The target was a bacterial lactamase.

Target sequence: MIITYHKESFIRVQQGDLVVAFSPISREIDPKTTRFGADLCLTALNAPSFNGCETVTFGNKKPFVIDSPGEYEVDGIFIYGLASEGFEGKINTIFATEIDGVRLCHLGGLANPDLDPKTIEDIGGVDVLFVPIAGGPVLLPKDAAKLAASLEPKLIIPVMFENGAGQEALKTFAKEIGGEIGEQVDKLTLKRKDLEGKEGDLVIIKAT

Starting minibinder sequence: MKYEFELQLIKGRSLTVILDDDPVVGEEYTVKDNFGEEVTVVIADIKTAKDKDDLNIYVVFKFKYDGHEQQYQFRLVKQ

The predicted pose of the binder on its target:
Amino acid sequence: MIITYHKESFIRVQQGDLVVAFSPISREIDPKTTRFGADLCLTALNAPSFNGCETVTFGNKKPFVIDSPGEYEVDGIFIYGLASEGFEGKINTIFATEIDGVRLCHLGGLANPDLDPKTIEDIGGVDVLFVPIAGGPVLLPKDAAKLAASLEPKLIIPVMFENGAGQEALKTFAKEIGGEIGEQVDKLTLKRKDLEGKEGDLVIIKAT
Amino acid sequence: MKYEFELQLIKGRSLTVILDDDPVVGEEYTVKDNFGEEVTVVIADIKTAKDKDDLNIYVVFKFKYDGHEQQYQFRLVKQ
Repeated sequence: MIITYHKESFIRVQQGDLVVAFSPISREIDPKTTRFGADLCLTALNAPSFNGCETVTFGNKKPFVIDSPGEYEVDGIFIYGLASEGFEGKINTIFATEIDGVRLCHLGGLANPDLDPKTIEDIGGVDVLFVPIAGGPVLLPKDAAKLAASLEPKLIIPVMFENGAGQEALKTFAKEIGGEIGEQVDKLTLKRKDLEGKEGDLVIIKAT
Repeated sequence: MKYEFELQLIKGRSLTVILDDDPVVGEEYTVKDNFGEEVTVVIADIKTAKDKDDLNIYVVFKFKYDGHEQQYQFRLVKQ
């Protein structure tokens, strides 16, 4: 699979012809956001920085939109959405899904690090974790690091670090998880076997 | 048909919604959460998605809980 980061919480996952968008940015607040066609649009919460499925309605693709907690099966993909406390006091949906044998968990715009034990159990095992770290309206970098460690992912991919104090948050986050920022990548190309031996490894994807 | 849905809410709360018949948009259900607080849940929509040759049906619940409007979607599975 190929994973790219498009600012804020916006993640694109491609596996063959399948394109999944997590929390695309509304062109209302970023008219320069690159458009592409997605098969699935998973929005963590109802705010313009998370709910821009029109950005990924392009070409020959019109996404099936998942914008709330629940259990979904679309195009052979099972998606679990879990309620949590989010950005601007909104209900945040944590998405857990498996694509090509890789278990993805996107924390969305999570604002409260204290997940219920049942929610943690329902997330299950995580291979790749997307975690907001900007602080203020979302998790503080220290709280994000503690939560990320408790979920025991193989890879940790921070989001929401590109604007404002985001670079300082990234330094704090990396230190708290015991990682190094290292080389930032333009994209992550990943197969299931590439996860063998990984344990909380920090991967920083540059926004495009 | 009889359907049972378990809605996992914030702050360690949950609701169980039981339908004795097929879901109908606009129907309301007053249930208690696992702590005894009453919640009114509305069937707000019924959505479909094609999966290979199968048609999946989703029931959309809306309700107000802890000062927030919340929405849940579940795949309709006959019991």

All structures and outcomes described here are computed predictions, and none was checked by experiment.

## Variant 1: A49->K

Binder A49, in strand 4, lay against target F64 and V74. With lysine there, the variant far outperformed the start in silico and became the working design. K49 kept the same neighbours, and its longer chain probably covered them better while bringing positive charge near target D75.

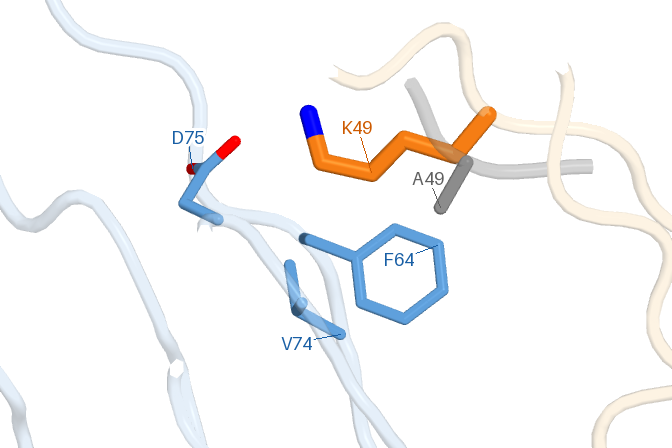
A49->K with the old side chain in gray, the new one in orange, and target F64, V74 and D75 in blue. Only one of the repeated predictions is pictured each time, with dashes for its possible hydrogen bonds; a bond that most other predictions lack is treated as absent in the text.

## Variant 2: Q70->E/F74->H

In binder strand 6, Q70 touched target I91 and F74 rested on target E71. The double mutant was a poorer predicted binder than the working design. E70 still reached I91, but H74 only grazed E71. Either reduced packing or added negative charge facing an acidic surface could have been responsible.

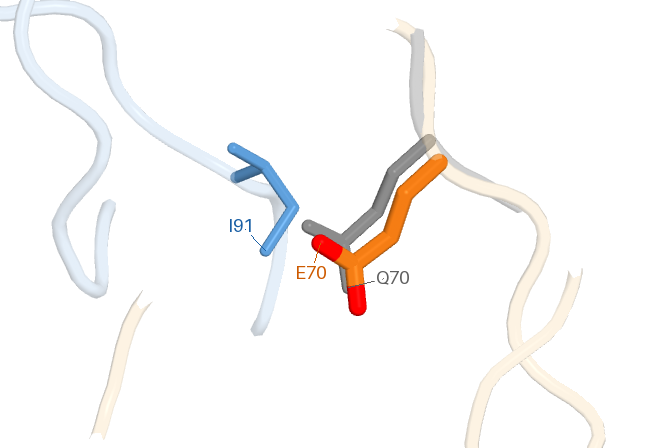
Q70->E beside target I91.

## Variant 3: L9->H

Binder L9, in strand 1, had only marginal contact with target D116. Histidine here underperformed in silico. It reached target I91, but hydrogen bonds from binder H68 and Q71 to the target disappeared, suggesting that it unsettled strand 6.

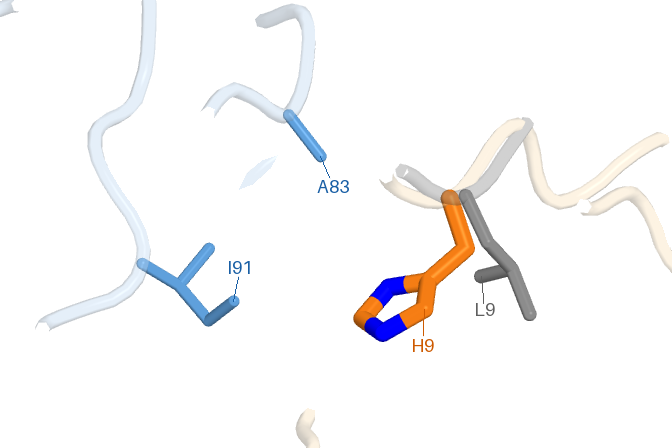
L9->H with target A83 and I91.

## Variant 4: Q8->M/K11->L/R75->E

Binder Q8, in strand 1, touched target K118 and hydrogen-bonded to T119, while the binder's loop residue K11 skimmed target E85 and D116. Binder R75, in strand 6, paired its backbone with target E71 and formed a salt bridge to E73. The variant was a far poorer predicted binder and could not be placed reliably on the target. Repulsion between the new glutamate and target E73 was a plausible cause, though the mutations were not separated.

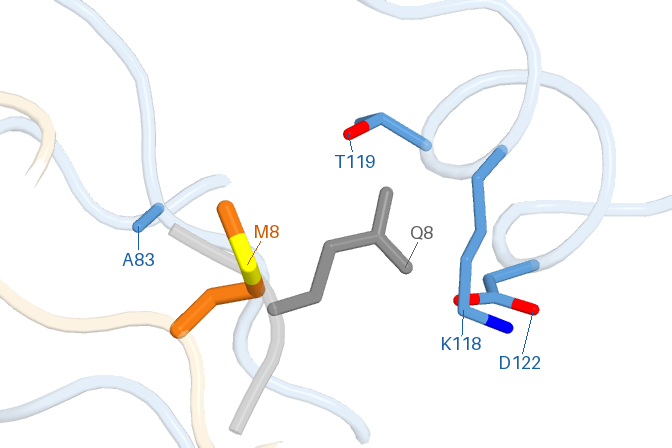
Q8->M with target A83, K118, T119 and D122.

## Variant 5: Q73->Y

Binder Q73, in strand 6, made backbone hydrogen bonds with target P69 and E71, lay against target Y72, and also hydrogen-bonded to target D67 and S68. Tyrosine underperformed by a wide margin in silico. No dependable binding geometry emerged, perhaps because the ring was too bulky where the two backbones met.

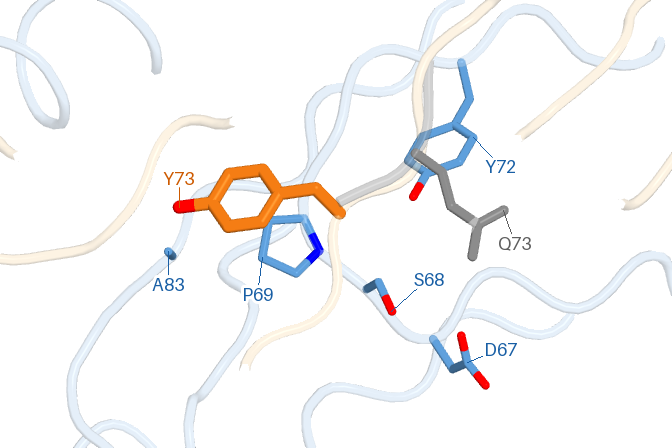
Q73->Y among target D67, S68, P69, Y72 and A83.

## Variant 6: Q73->K

The same binder glutamine, with its hydrogen bonds to target D67 and S68, was changed to lysine. This gave a poorer predicted binder. K73 preserved the backbone pairing and formed a salt bridge to D67, but lost the bond to S68. A flexible chain apparently fitted better than a ring, without fully replacing the amide.

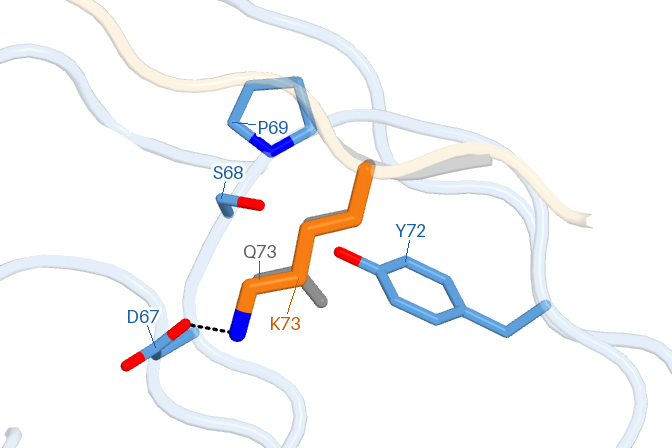
Q73->K with target D67, S68, P69 and Y72.

## Variant 7: F74->D

Aspartate replaced binder F74, whose ring had covered target E71. In silico the variant greatly underperformed the working design, and its placement on the target was uncertain. The likely problem was trading a packing surface for a negative charge beside a glutamate.

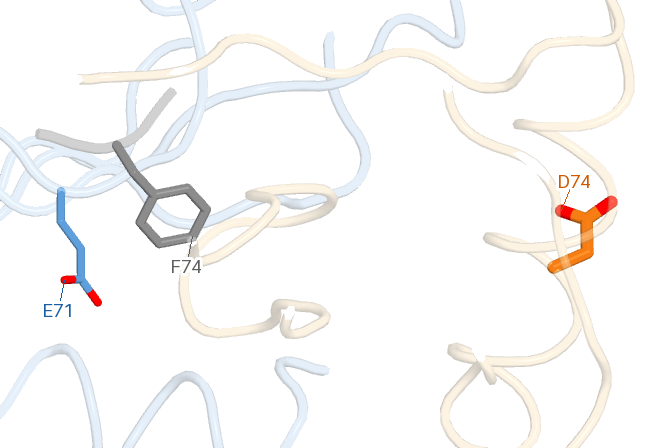
F74->D near target E71, with the variant laid onto the earlier design's pose.

## Variant 8: Y72->W/F74->V

In strand 6, binder Y72 sat on target P69 and G70, and binder F74 on target E71. Mutating both produced a far poorer predicted binder. W72 kept its partners, but V74 hardly reached E71, and binder Q73 lost its hydrogen bonds to target D67 and S68. Either change in size may have altered how the strand was seated.

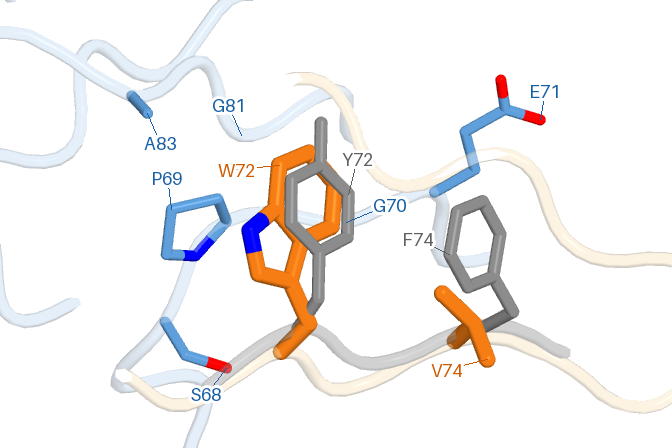
Y72->W/F74->V with target S68, P69, G70, E71, G81 and A83.

## Variant 9: D54->K

Binder D54, in strand 5, had no persistent contact with the target. The lysine variant outperformed the working design in silico, and the mutation was carried forward alongside K49. K54 formed a salt bridge with target E73, so the charge reversal probably helped by making an idle position complement the acidic surface.

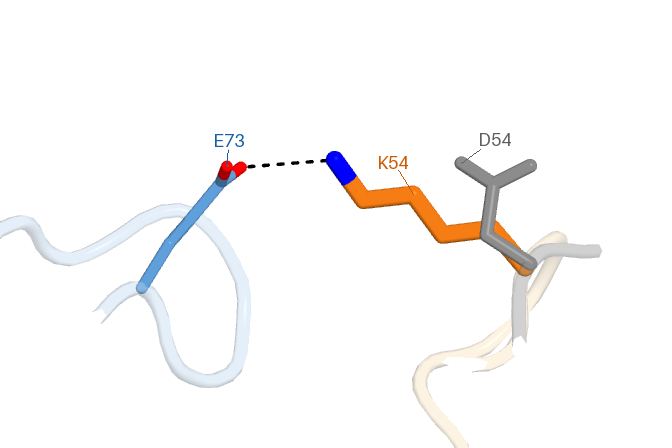
D54->K beside target E73.

## Variant 10: H68->I/Q71->W

In strand 6, binder H68 hydrogen-bonded to the backbone of target G89 and touched I91, while binder Q71 hydrogen-bonded to target D67 and touched S68. The result was a better predicted binder, and both mutations entered the working design. I68 stayed against I91, W71 merely brushed target S68 and P69, and both hydrogen bonds were gone. A better hydrophobic match to I91 may have outweighed those losses, but neither mutation was tried alone.

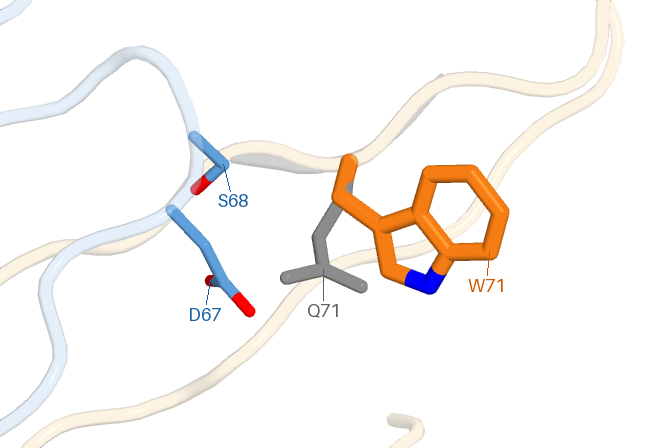
Q71->W with target D67 and S68.

## Variant 11: Q70->Y

Binder Q70, which also leaned on target I91, became tyrosine. The variant underperformed in silico and was set aside. Y70 still touched I91, and contact with target G70 passed from binder Y72 to binder F74. These small changes did not explain the result.

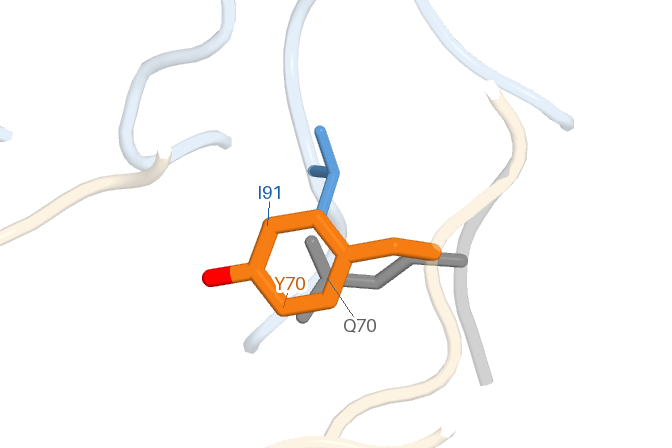
Q70->Y next to target I91.

## Variant 12: D51->S/Q70->Y/W71->Q

Binder D51, in strand 4, touched target V74 and hydrogen-bonded to the backbone of target D75, close to that residue's negative charge. Binder Q70 contacted target I91, and binder W71 lay loosely over target S68 and P69. The triple mutant outperformed the working design in silico and replaced it.

S51 kept the bond to D75 and added one to target E73. Nearby, binder K52 engaged D75, although binder K49 lost a salt bridge to it. Y70 remained on I91, and the restored Q71 settled against S68. Relief of charge repulsion was a plausible reason, since Q70->Y alone had been unfavorable, but the return to glutamine could also have contributed.

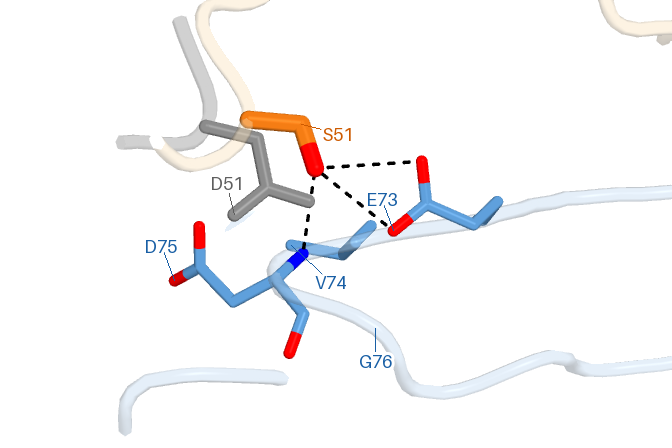
D51->S with target E73, V74, D75 and G76.

## Variant 13: F74->K

Binder F74 now lay across target G70 and E71. Substituting lysine made a far poorer predicted binder. K74 formed a salt bridge with E71 but lost G70, and binder I10 and K49 slipped off target I91 and F64, respectively. With both charges disfavored here, the broad nonpolar ring seemed to be what mattered.

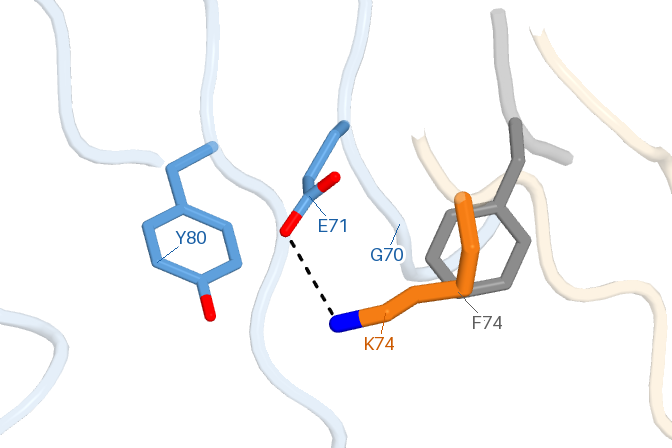
F74->K with target G70, E71 and Y80.

## Variant 14: Y72->K/Q73->Y

Binder Y72 rested on target P69, while binder Q73 paired with the backbone of target P69 and E71 and touched target Y72. This variant underperformed heavily in silico and yielded no trustworthy complex. Q73->Y had done the same alone in an earlier design, so the effect of K72 could not be judged.

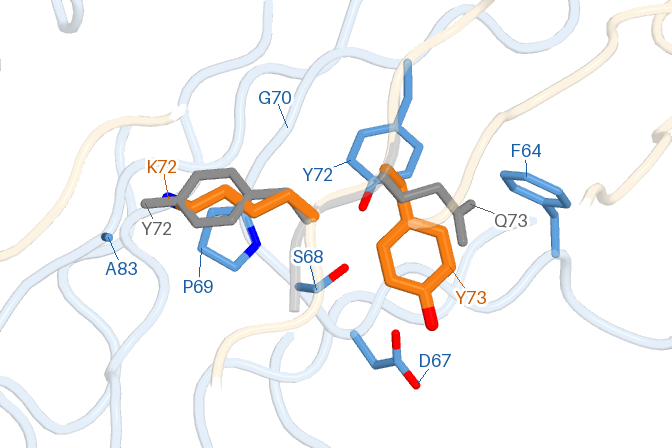
Y72->K/Q73->Y laid onto the earlier design's pose, with target residues including D67, S68, P69 and Y72.

## Variant 15: Y58->Q/R75->P

Binder Y58, in strand 5, nestled against target F64 and Y72 and hydrogen-bonded to the backbone of E73. Binder R75 paired with the backbone of target E71 and lay along E73. Together the mutations gave a much poorer predicted binder. Q58 made only faint contacts, and P75, which has no backbone NH to donate, touched E71 without pairing. Lost aromatic packing and broken strand pairing were both credible causes.

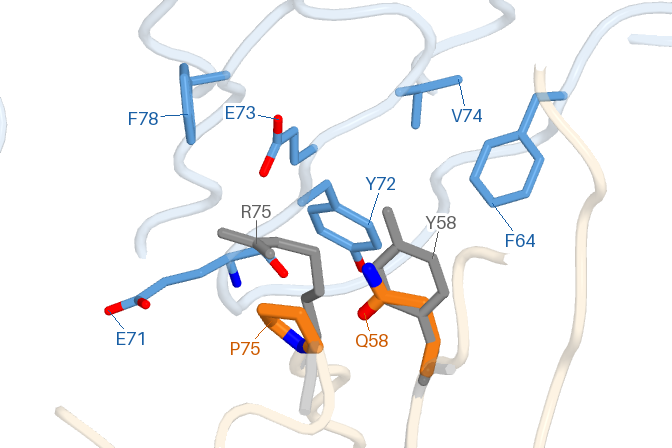
Y58->Q/R75->P with target F64, E71, Y72, E73, V74 and F78.

## Variant 16: I10->Y

Binder I10, in strand 1, was tucked against target A83, S84, E85 and I91. In silico, tyrosine far underperformed isoleucine. The binder shifted, leaving Y10 away from that patch and only just reaching target D122. The ring was probably too large for the site.

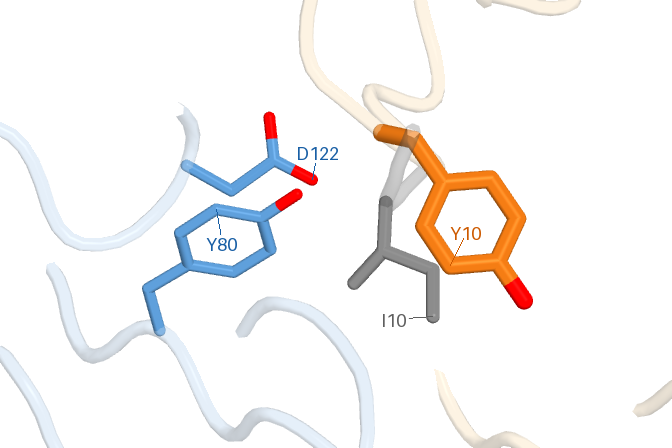
I10->Y with target Y80 and D122, the old binder laid onto the new pose.

## The best design

Variant 12 ranked highest and was a far better predicted binder than the start. Its net mutations were A49->K/D51->S/D54->K/H68->I/Q70->Y.

Final sequence: MKYEFELQLIKGRSLTVILDDDPVVGEEYTVKDNFGEEVTVVIADIKTKKSKDKLNIYVVFKFKYDGIEYQYQFRLVKQ

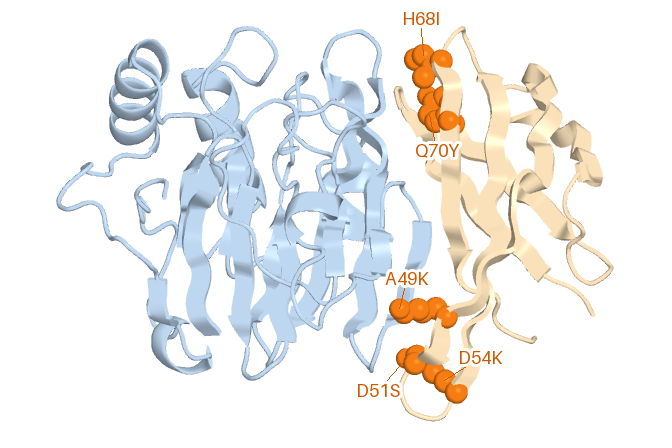
The whole final complex, with the target in pale blue, the binder in pale orange and side chains that differ from the start as orange spheres.

## What the target wants

The predictions favored a binder that paired its backbone, at Q73 and R75, with the target's P69 to E71 segment. Glutamine was preferred at binder position 73 and phenylalanine at 74. Nonpolar contacts supported this pairing: aromatic binder Y58 on target F64 and Y72, binder Y72 on target P69, and aliphatic binder I10 and I68 around target I91. Near the target's acidic E73 and D75, the predictions favored lysine at binder positions 49 and 54 and, less certainly, a small neutral hydrogen-bonding residue at 51.

They disfavored tyrosine at binder positions 10 and 73, histidine at 9, and either charge at 74. Glutamate and proline at 75 also looked unsuitable, though only in combination with other mutations. A new salt bridge improved predicted binding when it came from an unused position, but not when it displaced good packing or hydrogen bonds.